# Side-chain replacements in a nanobody against an AsnC/Lrp protein

The target was an archaeal transcription regulator AsnC/Lrp ligand binding domain-containing protein.

Target sequence: MEKAYMLINTRQGKMRIASSKLKEFKEVIEIHEVYGRFDIVAEVETKNNTELKAFIQNKVQIIEGIRNTEVLLVSDIEEESEEEEKK

Starting nanobody, numbered sequentially along the chain: QVQLVESGGALVQPGGSLRLSCAASGFTVSSYGMRWYRQAPGKEREWVAYISPSSGSTSYEDSVKGRFTISRDDARNTVYLQMNSLKPEDTAVYYCAKGGDGPLGEPTRSWGQGTQVTVSS

In silico complex, binder last:
């Protein structure tokens, strides 16, 4: 499984529309509208790096209203398989 | 408070069917992406099915396509997973998950405690 964060800037007035379109994708498991250097932060999960690249190129980058997308790959999570995500 | 309670897991024979339910409280299921995941012993949790918040579009992991159907009942605030033609490899704890899309500082993604499905020959 491949996990990444997308840091997205949108065109003026397009943040809500872009956010709404991103929510339609199964790969987007969390999404937040934010302040600062970026307008949207999204957490993405895919089966592998090939699917991650395809998702970004074929589905994210074609969204009208997105100016750019920076991708941060999660480096390594050597955690036990305990699913206590509250911490 | 957001809560998700899965139910409907059971022991079934190969080829059998089950319907899982995910009763949600503290939020409206149609406003969020809703997912089913499963986790078999010794394996990582894997995605199974998705239903989108706006259109109610569905998608499925390849190994369950044509056998599993995700749906939701907005009036009952409940998400379902209909599982047909069950196979031993479908044995797992099944989890319902709410997608995260709230303001910063709120719990964004939530999971239920899971329901055990066992398919045994």
């Amino acid at each position: 499984m491949e996990k990444a964060y997308m840091l997205i800037n949108t065109r003026q007035g397009k943040m809500r529309i872009a956010s709404s379109k991103l929510k339609e994708f199964k790969e987007v498991i969390e999404i937040h509208e934010v302040y600062g250097r970026f307008d949207i932060v999204a957490e993405v999960e895919t089966k592998n790096n090939t699917e991650l690249k395809a998702f970004i190129q074929n589905k994210v980058q074609i969204i009208e209203g997105i100016r750019n997308t920076e991708v941060l790959l999660v480096s390594d999570i050597e955690e036990e398989s305990e699913e206590e995500e509250k911490k | 408070q957001v809560q998700l309670v899965e139910s409907g897991g059971a022991l079934v024979q190969p080829g059998g069917s089950l319907r899982l339910s995910c009763a949600a409280s503290g939020f409206t299921v149609s406003s969020y992406g809703m997912r089913w995941y499963r986790q078999a012993p010794g394996k990582e949790r894997e995605w199974v099915a998705y239903i989108s918040p706006s259109s109610g579009s569905t998608s499925y992991e390849d190994s369950v396509k044509g056998r599993f159907t995700i749906s939701r009942d907005d009036a009952r605030n409940t998400v379902y997973l209909q599982m047909n033609s069950l196979k031993p490899e479908d044995t797992a704890v099944y989890y319902c998950a709410k997608g995260g899309d709230g303001p910063l500082g709120e719990p964004t993604r939530s999971w239920g405690q899971g329901t055990q499905v066992t398919v045994s020959s």

All structures and outcomes described here were predicted computationally, and none was measured.

## CDR2 and the neighbouring loops

The first trial made the replacement S59->H in the binder's CDR2, and predicted affinity was essentially unchanged. Serine had only grazed target K26, whereas histidine rested against it. The added contact brought no evident benefit, so the starting design remained the current lead.

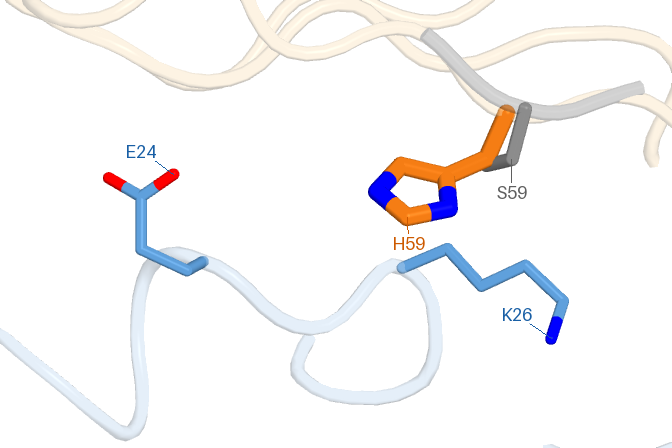
S59->H beside target E24 and K26, with the old side chain gray, the new one orange and target residues blue. The close-ups each come from a single predicted structure, whose polar contacts are dashed; the discussion ignores those that don't recur across predictions.

With S52->M in CDR2 and G102->N in CDR3, the nanobody was predicted to bind far worse. S52 had hydrogen-bonded to target E24, and the G102 backbone to target H32. Methionine lacks serine's hydroxyl and asparagine restricts the backbone more than glycine, so either might have been responsible. The variant could not be placed reliably on the target.

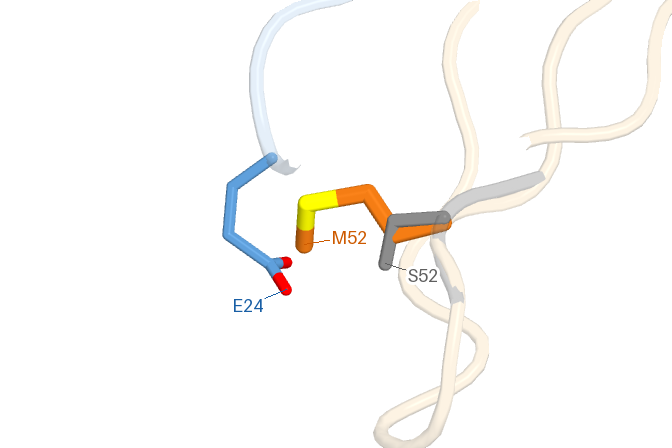
S52->M near target E24, with the variant overlaid on the earlier pose.

Pairing S59->W with T108->K in CDR3 lowered predicted affinity. Both original residues lay at the margin of the interface, S59 near target K26 and T108 near target E30 and H32. Such faint contacts did not explain the decline, and the new binding geometry was uncertain.

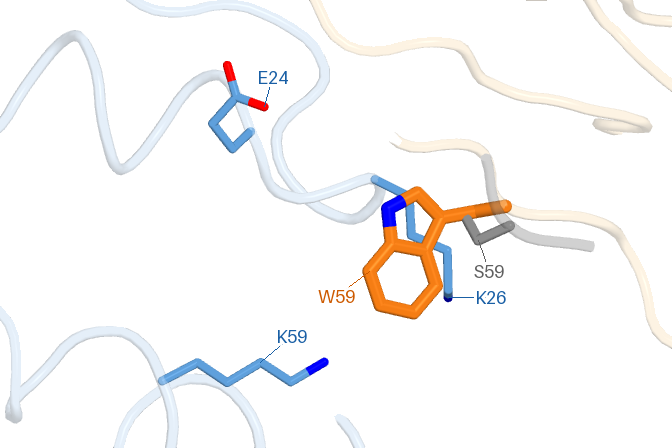
S59->W with target E24, K26 and K59.

The next trial combined R35->E in CDR1, S59->W, and L104->G in CDR3, and came out far behind in the prediction. R35 had donated hydrogen bonds to the backbone of target K26 and V28, which a glutamate side chain normally cannot do. Glycine also removed the side chain that had lain against target H32 and V34. Either loss could have mattered, but no dependable structure emerged.

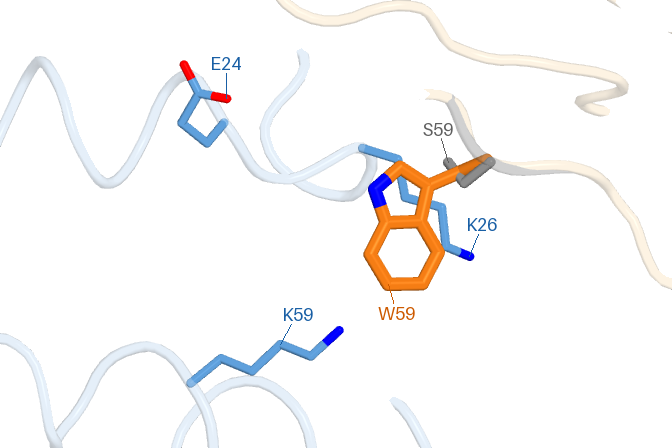
S59->W superimposed on the earlier pose, near target E24, K26 and K59.

Predicted affinity was lower for S54->R in CDR2 together with L104->F and T108->S. Of the original residues, only L104 had substantial contacts, with target H32 and V34. A rigid aromatic ring may have fitted there less well, although the uncertain pose and accompanying replacements left the cause open.

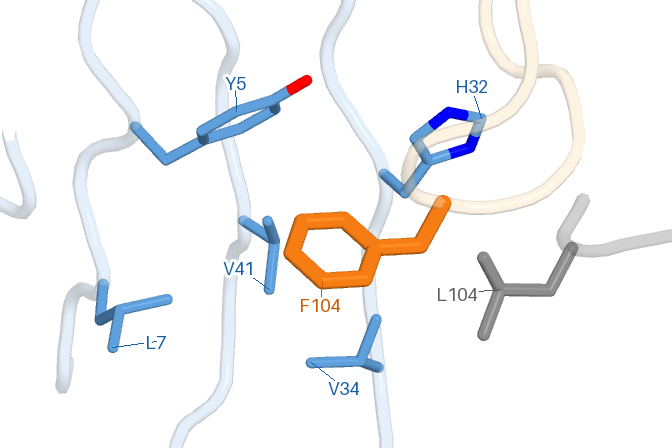
L104->F overlaid on the earlier pose, among target Y5, L7, H32, V34 and V41.

## Polar contacts of CDR3 and CDR2

A variant carrying G100->R, D101->M and R109->V, all in CDR3, was predicted to bind far worse. The G100 backbone had paired with the target strand at I29 and I31, while D101 formed a salt bridge with target K23, and R109 with target E30 and E43. Crowding the strand or removing charged partners could explain the result, though no reliable complex was available to show it.

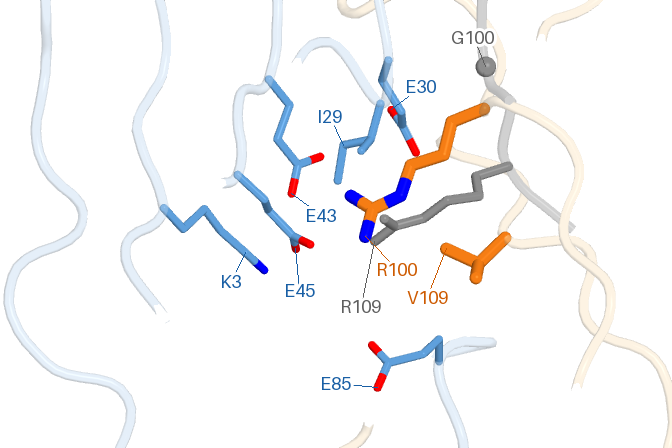
G100->R and R109->V on the earlier pose, with target K3, I29, E30, E43, E45 and E85.

On its own, S54->R came out level with the current lead in the prediction. Neither residue made a persistent target contact, although binder L104 lost its packing against target V34. The earlier decline involving S54->R therefore probably arose from L104->F, T108->S or the combination. The replacement was not retained.

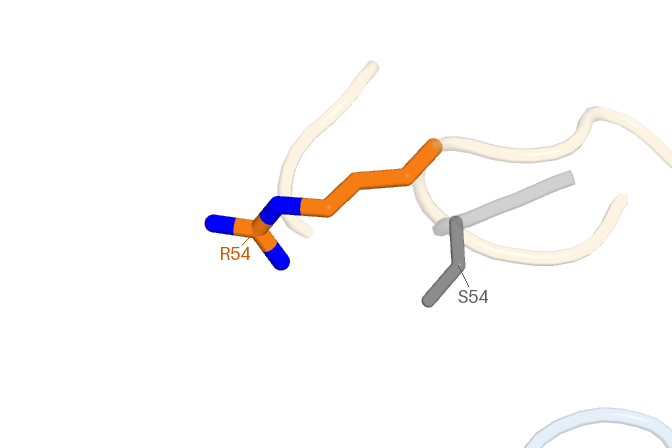
S54->R, with the old binder overlaid on the new pose and no target residue close enough to draw.

Replacing two CDR2 serines, S55->Y and S59->W, gave lower predicted affinity. S55 had hydrogen-bonded to target E24, and tyrosine may have held its hydroxyl too far out to do so, but the variant's placement was unresolved. Every variant containing S59->W had now fallen behind, although none isolated it.

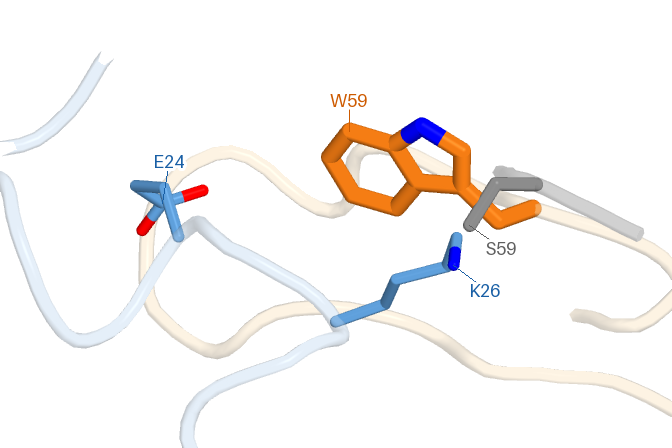
S59->W alongside target E24 and K26.

The single replacement R109->L was predicted to bind worse. Arginine had lain against target I29 and E30 while forming salt bridges with E30 and E43. No trustworthy pose was obtained for leucine, but the result suggested that this acidic patch favored a long, positively charged side chain.

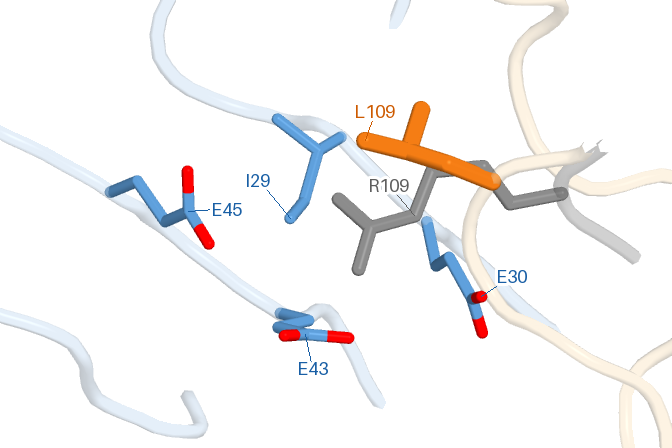
R109->L laid onto the earlier pose, with target I29, E30, E43 and E45.

Together, S55->T in CDR2 and P107->S in CDR3 came out ahead in the prediction. Threonine preserved the hydrogen bond to target E24 and added packing against it, plausibly through its extra methyl group. S107 brushed target H32, whereas proline had made no stable contact. Elsewhere, binder R109 gained a backbone hydrogen bond to target E30, and binder L104 lost its packing on target V34. Both replacements entered the current lead, with their separate contributions unknown.

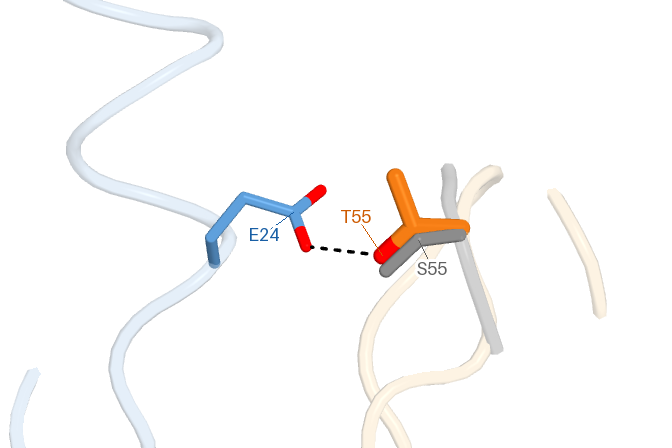
S55->T next to target E24.

Predicted affinity was higher after D101->S. The salt bridge to target K23 gave way to light contacts with K23, I31 and H32, and binder L104 regained target V34. The salt bridge may not have repaid the cost of stripping water from aspartate, or the smaller serine may have let the loop settle. S101 was carried forward.

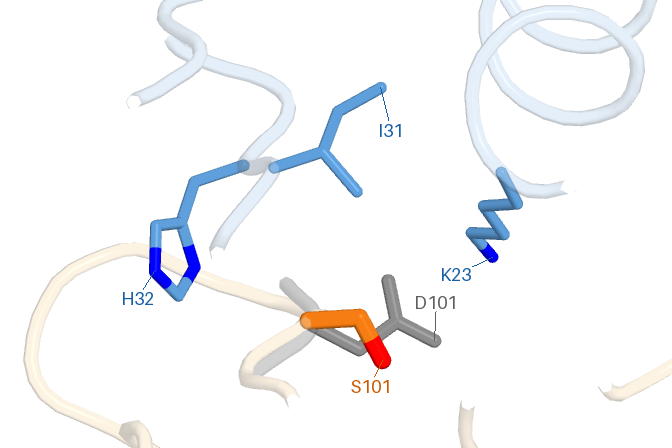
D101->S with target K23, I31 and H32.

## Around the target strand from I29 to H32

The CDR3 combination G100->Y, P103->T and R109->L finished far behind the current lead in the prediction. Y100 reached target K23 but kept backbone pairing only with I29, losing that with I31. L109 retained contact with target I29 without arginine's salt bridge, by then made with target E45, and T103 merely skimmed target E30. The binder shifted, gaining contacts with target V41 and E43 while its G102 lost hydrogen bonds to target I31 and H32. The new contacts apparently could not offset those lost.

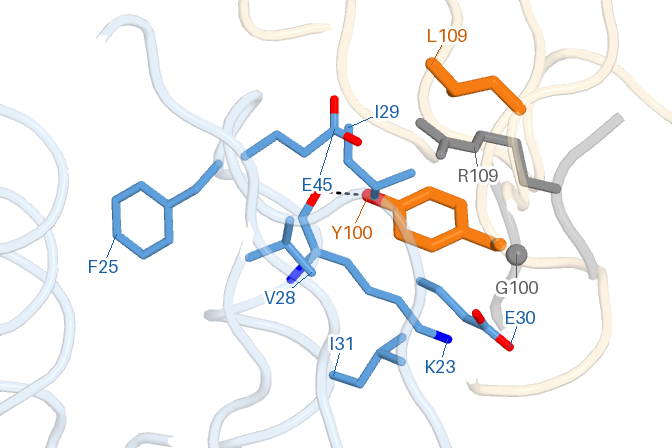
G100->Y and R109->L among target K23, F25, V28, I29, E30, I31 and E45.

With E106->Q in CDR3, the nanobody was predicted to bind better. Glutamate had made no lasting contact and glutamine only grazed target H32, so direct interactions explained little. Removing a negative charge may have eased repulsion from the target's acidic residues. This variant became the current lead.

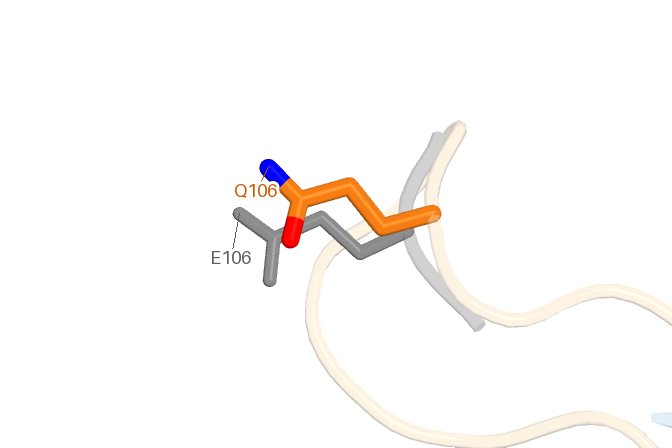
E106->Q, with no target residue near enough to be drawn.

Introducing G99->L in CDR3 made predicted affinity far lower. Glycine had scarcely reached target I29, whereas leucine packed against both K23 and I29. However, binder L104 lost target V34, and binder R109 lost its packing and backbone hydrogen bond with target E30, despite gaining a salt bridge to E43. In this setting, the added bulk seemed to disturb the rest of the loop.

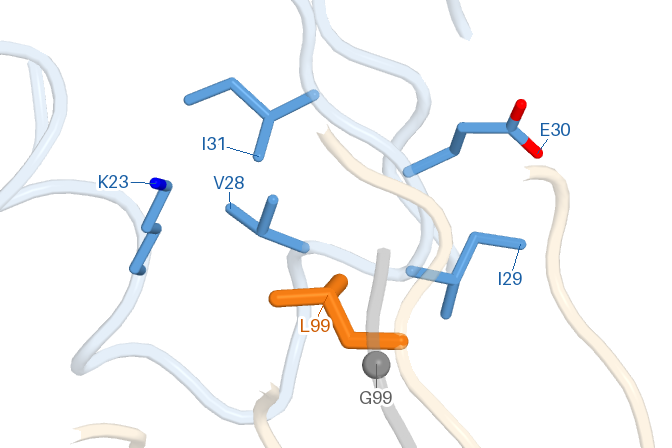
G99->L beside target K23, V28, I29, E30 and I31.

A trial combining R35->W, G99->L and L104->I came out ahead in the prediction. W35 kept a hydrogen bond to the backbone of target K26, gave up the one to V28, and packed across K26, V28 and I29. L99 lay against target K23, I29 and I31, and binder S101 gained a hydrogen bond to the I31 backbone. Meanwhile, I104 had no consistent target contact, and binder G102, T108 and R109 lost interactions with target H32, E30 and E45, respectively.

Because G99->L alone had been unfavorable, its value appeared to depend on its neighbours. W35 and L99 may have formed a joint hydrophobic surface around target I29, though no single replacement could be credited. All three passed into the current lead.

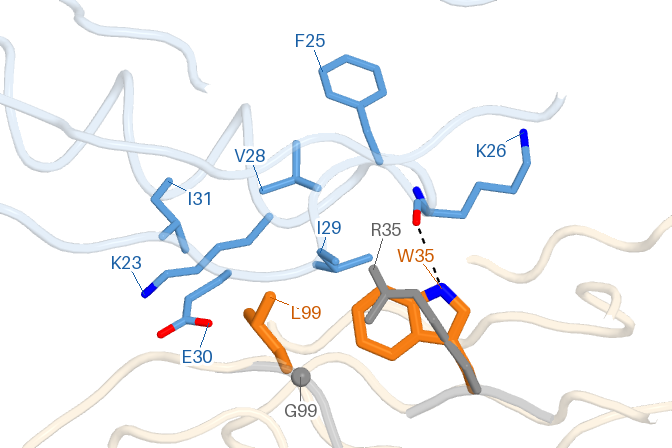
R35->W and G99->L with target K23, F25, K26, V28, I29, E30 and I31.

The variant with S57->R in CDR2, G100->L and R109->S was predicted to bind far worse. S57 had been only marginally in contact with target E24, whereas G100 paired with the target strand and R109 rested on target I29. The new arrangement could not be modelled with confidence. Every replacement of G100 had accompanied a large decline, consistent with a need for glycine, but each of those variants also lacked R109.

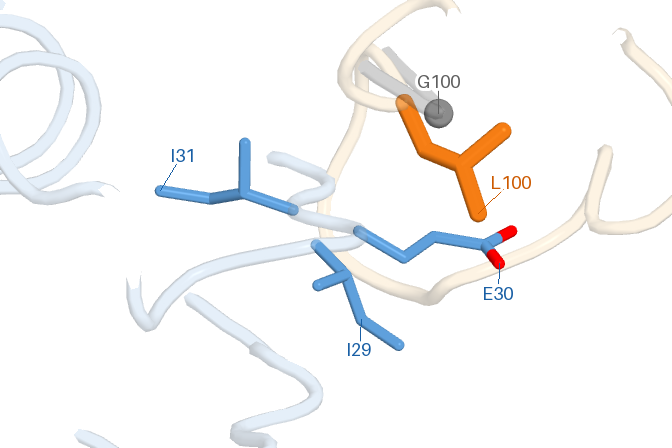
G100->L superimposed on the earlier pose, near target I29, E30 and I31.

For L99->F, predicted affinity was far lower. Phenylalanine kept leucine's partners and additionally reached target V28 and E30, while other binder residues gained contacts with target M1 and H32. Yet binder P53 lost its packing on target K23, and the hydrogen bonds from binder T55 to target E24 and from binder S101 to target I31 disappeared. The larger ring probably made room for itself at the expense of these interactions, and leucine was kept.

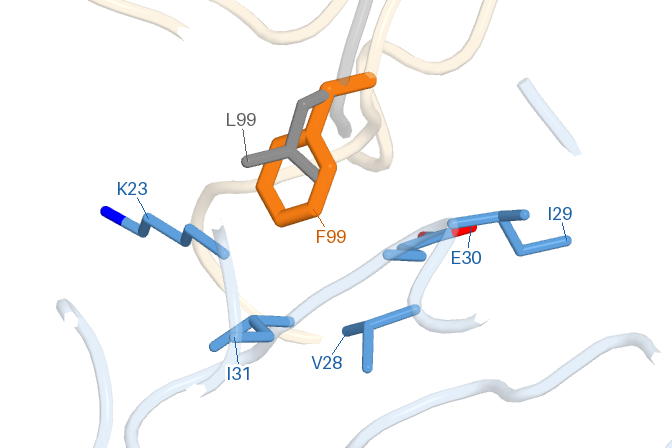
L99->F among target K23, V28, I29, E30 and I31.

## The interface as a whole

The best design carried R35->W, S55->T, G99->L, D101->S, L104->I, E106->Q and P107->S. It was predicted to bind far better than the starting nanobody, and its interface was modelled with confidence.

Its sequence was: QVQLVESGGALVQPGGSLRLSCAASGFTVSSYGMWWYRQAPGKEREWVAYISPSTGSTSYEDSVKGRFTISRDDARNTVYLQMNSLKPEDTAVYYCAKLGSGPIGQSTRSWGQGTQVTVSS

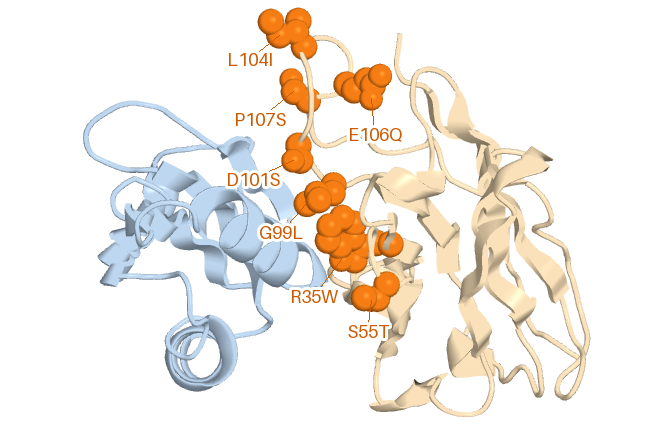
The whole final complex, with the target pale blue, the binder pale orange and side chains differing from the start as orange spheres.

The predictions favored a binder that covered the target from helical K23 and E24, through the K26 loop, to the strand at I29 and I31. Binder W47 and Y50 supplied aromatic packing against target K26, and Y50 also hydrogen-bonded to the backbone of target K23, a residue on which binder P53 rested. Small hydroxyl-bearing side chains at binder positions 52 and 55 suited target E24, and framework R45 formed a salt bridge with target E45.

Along the strand, the preferred binder combined tryptophan at 35 with leucine at 99, kept glycine at 100 for backbone pairing, and had serine at 101, neutral glutamine at 106 and arginine at 109. The predictions disfavored phenylalanine at 99, leucine at 99 without its accompanying replacements, and leucine at 109. Bulky residues at 52, 55 or 100, tryptophan at 59 and glutamate at 35 also appeared best avoided, though that evidence came only from combined replacements.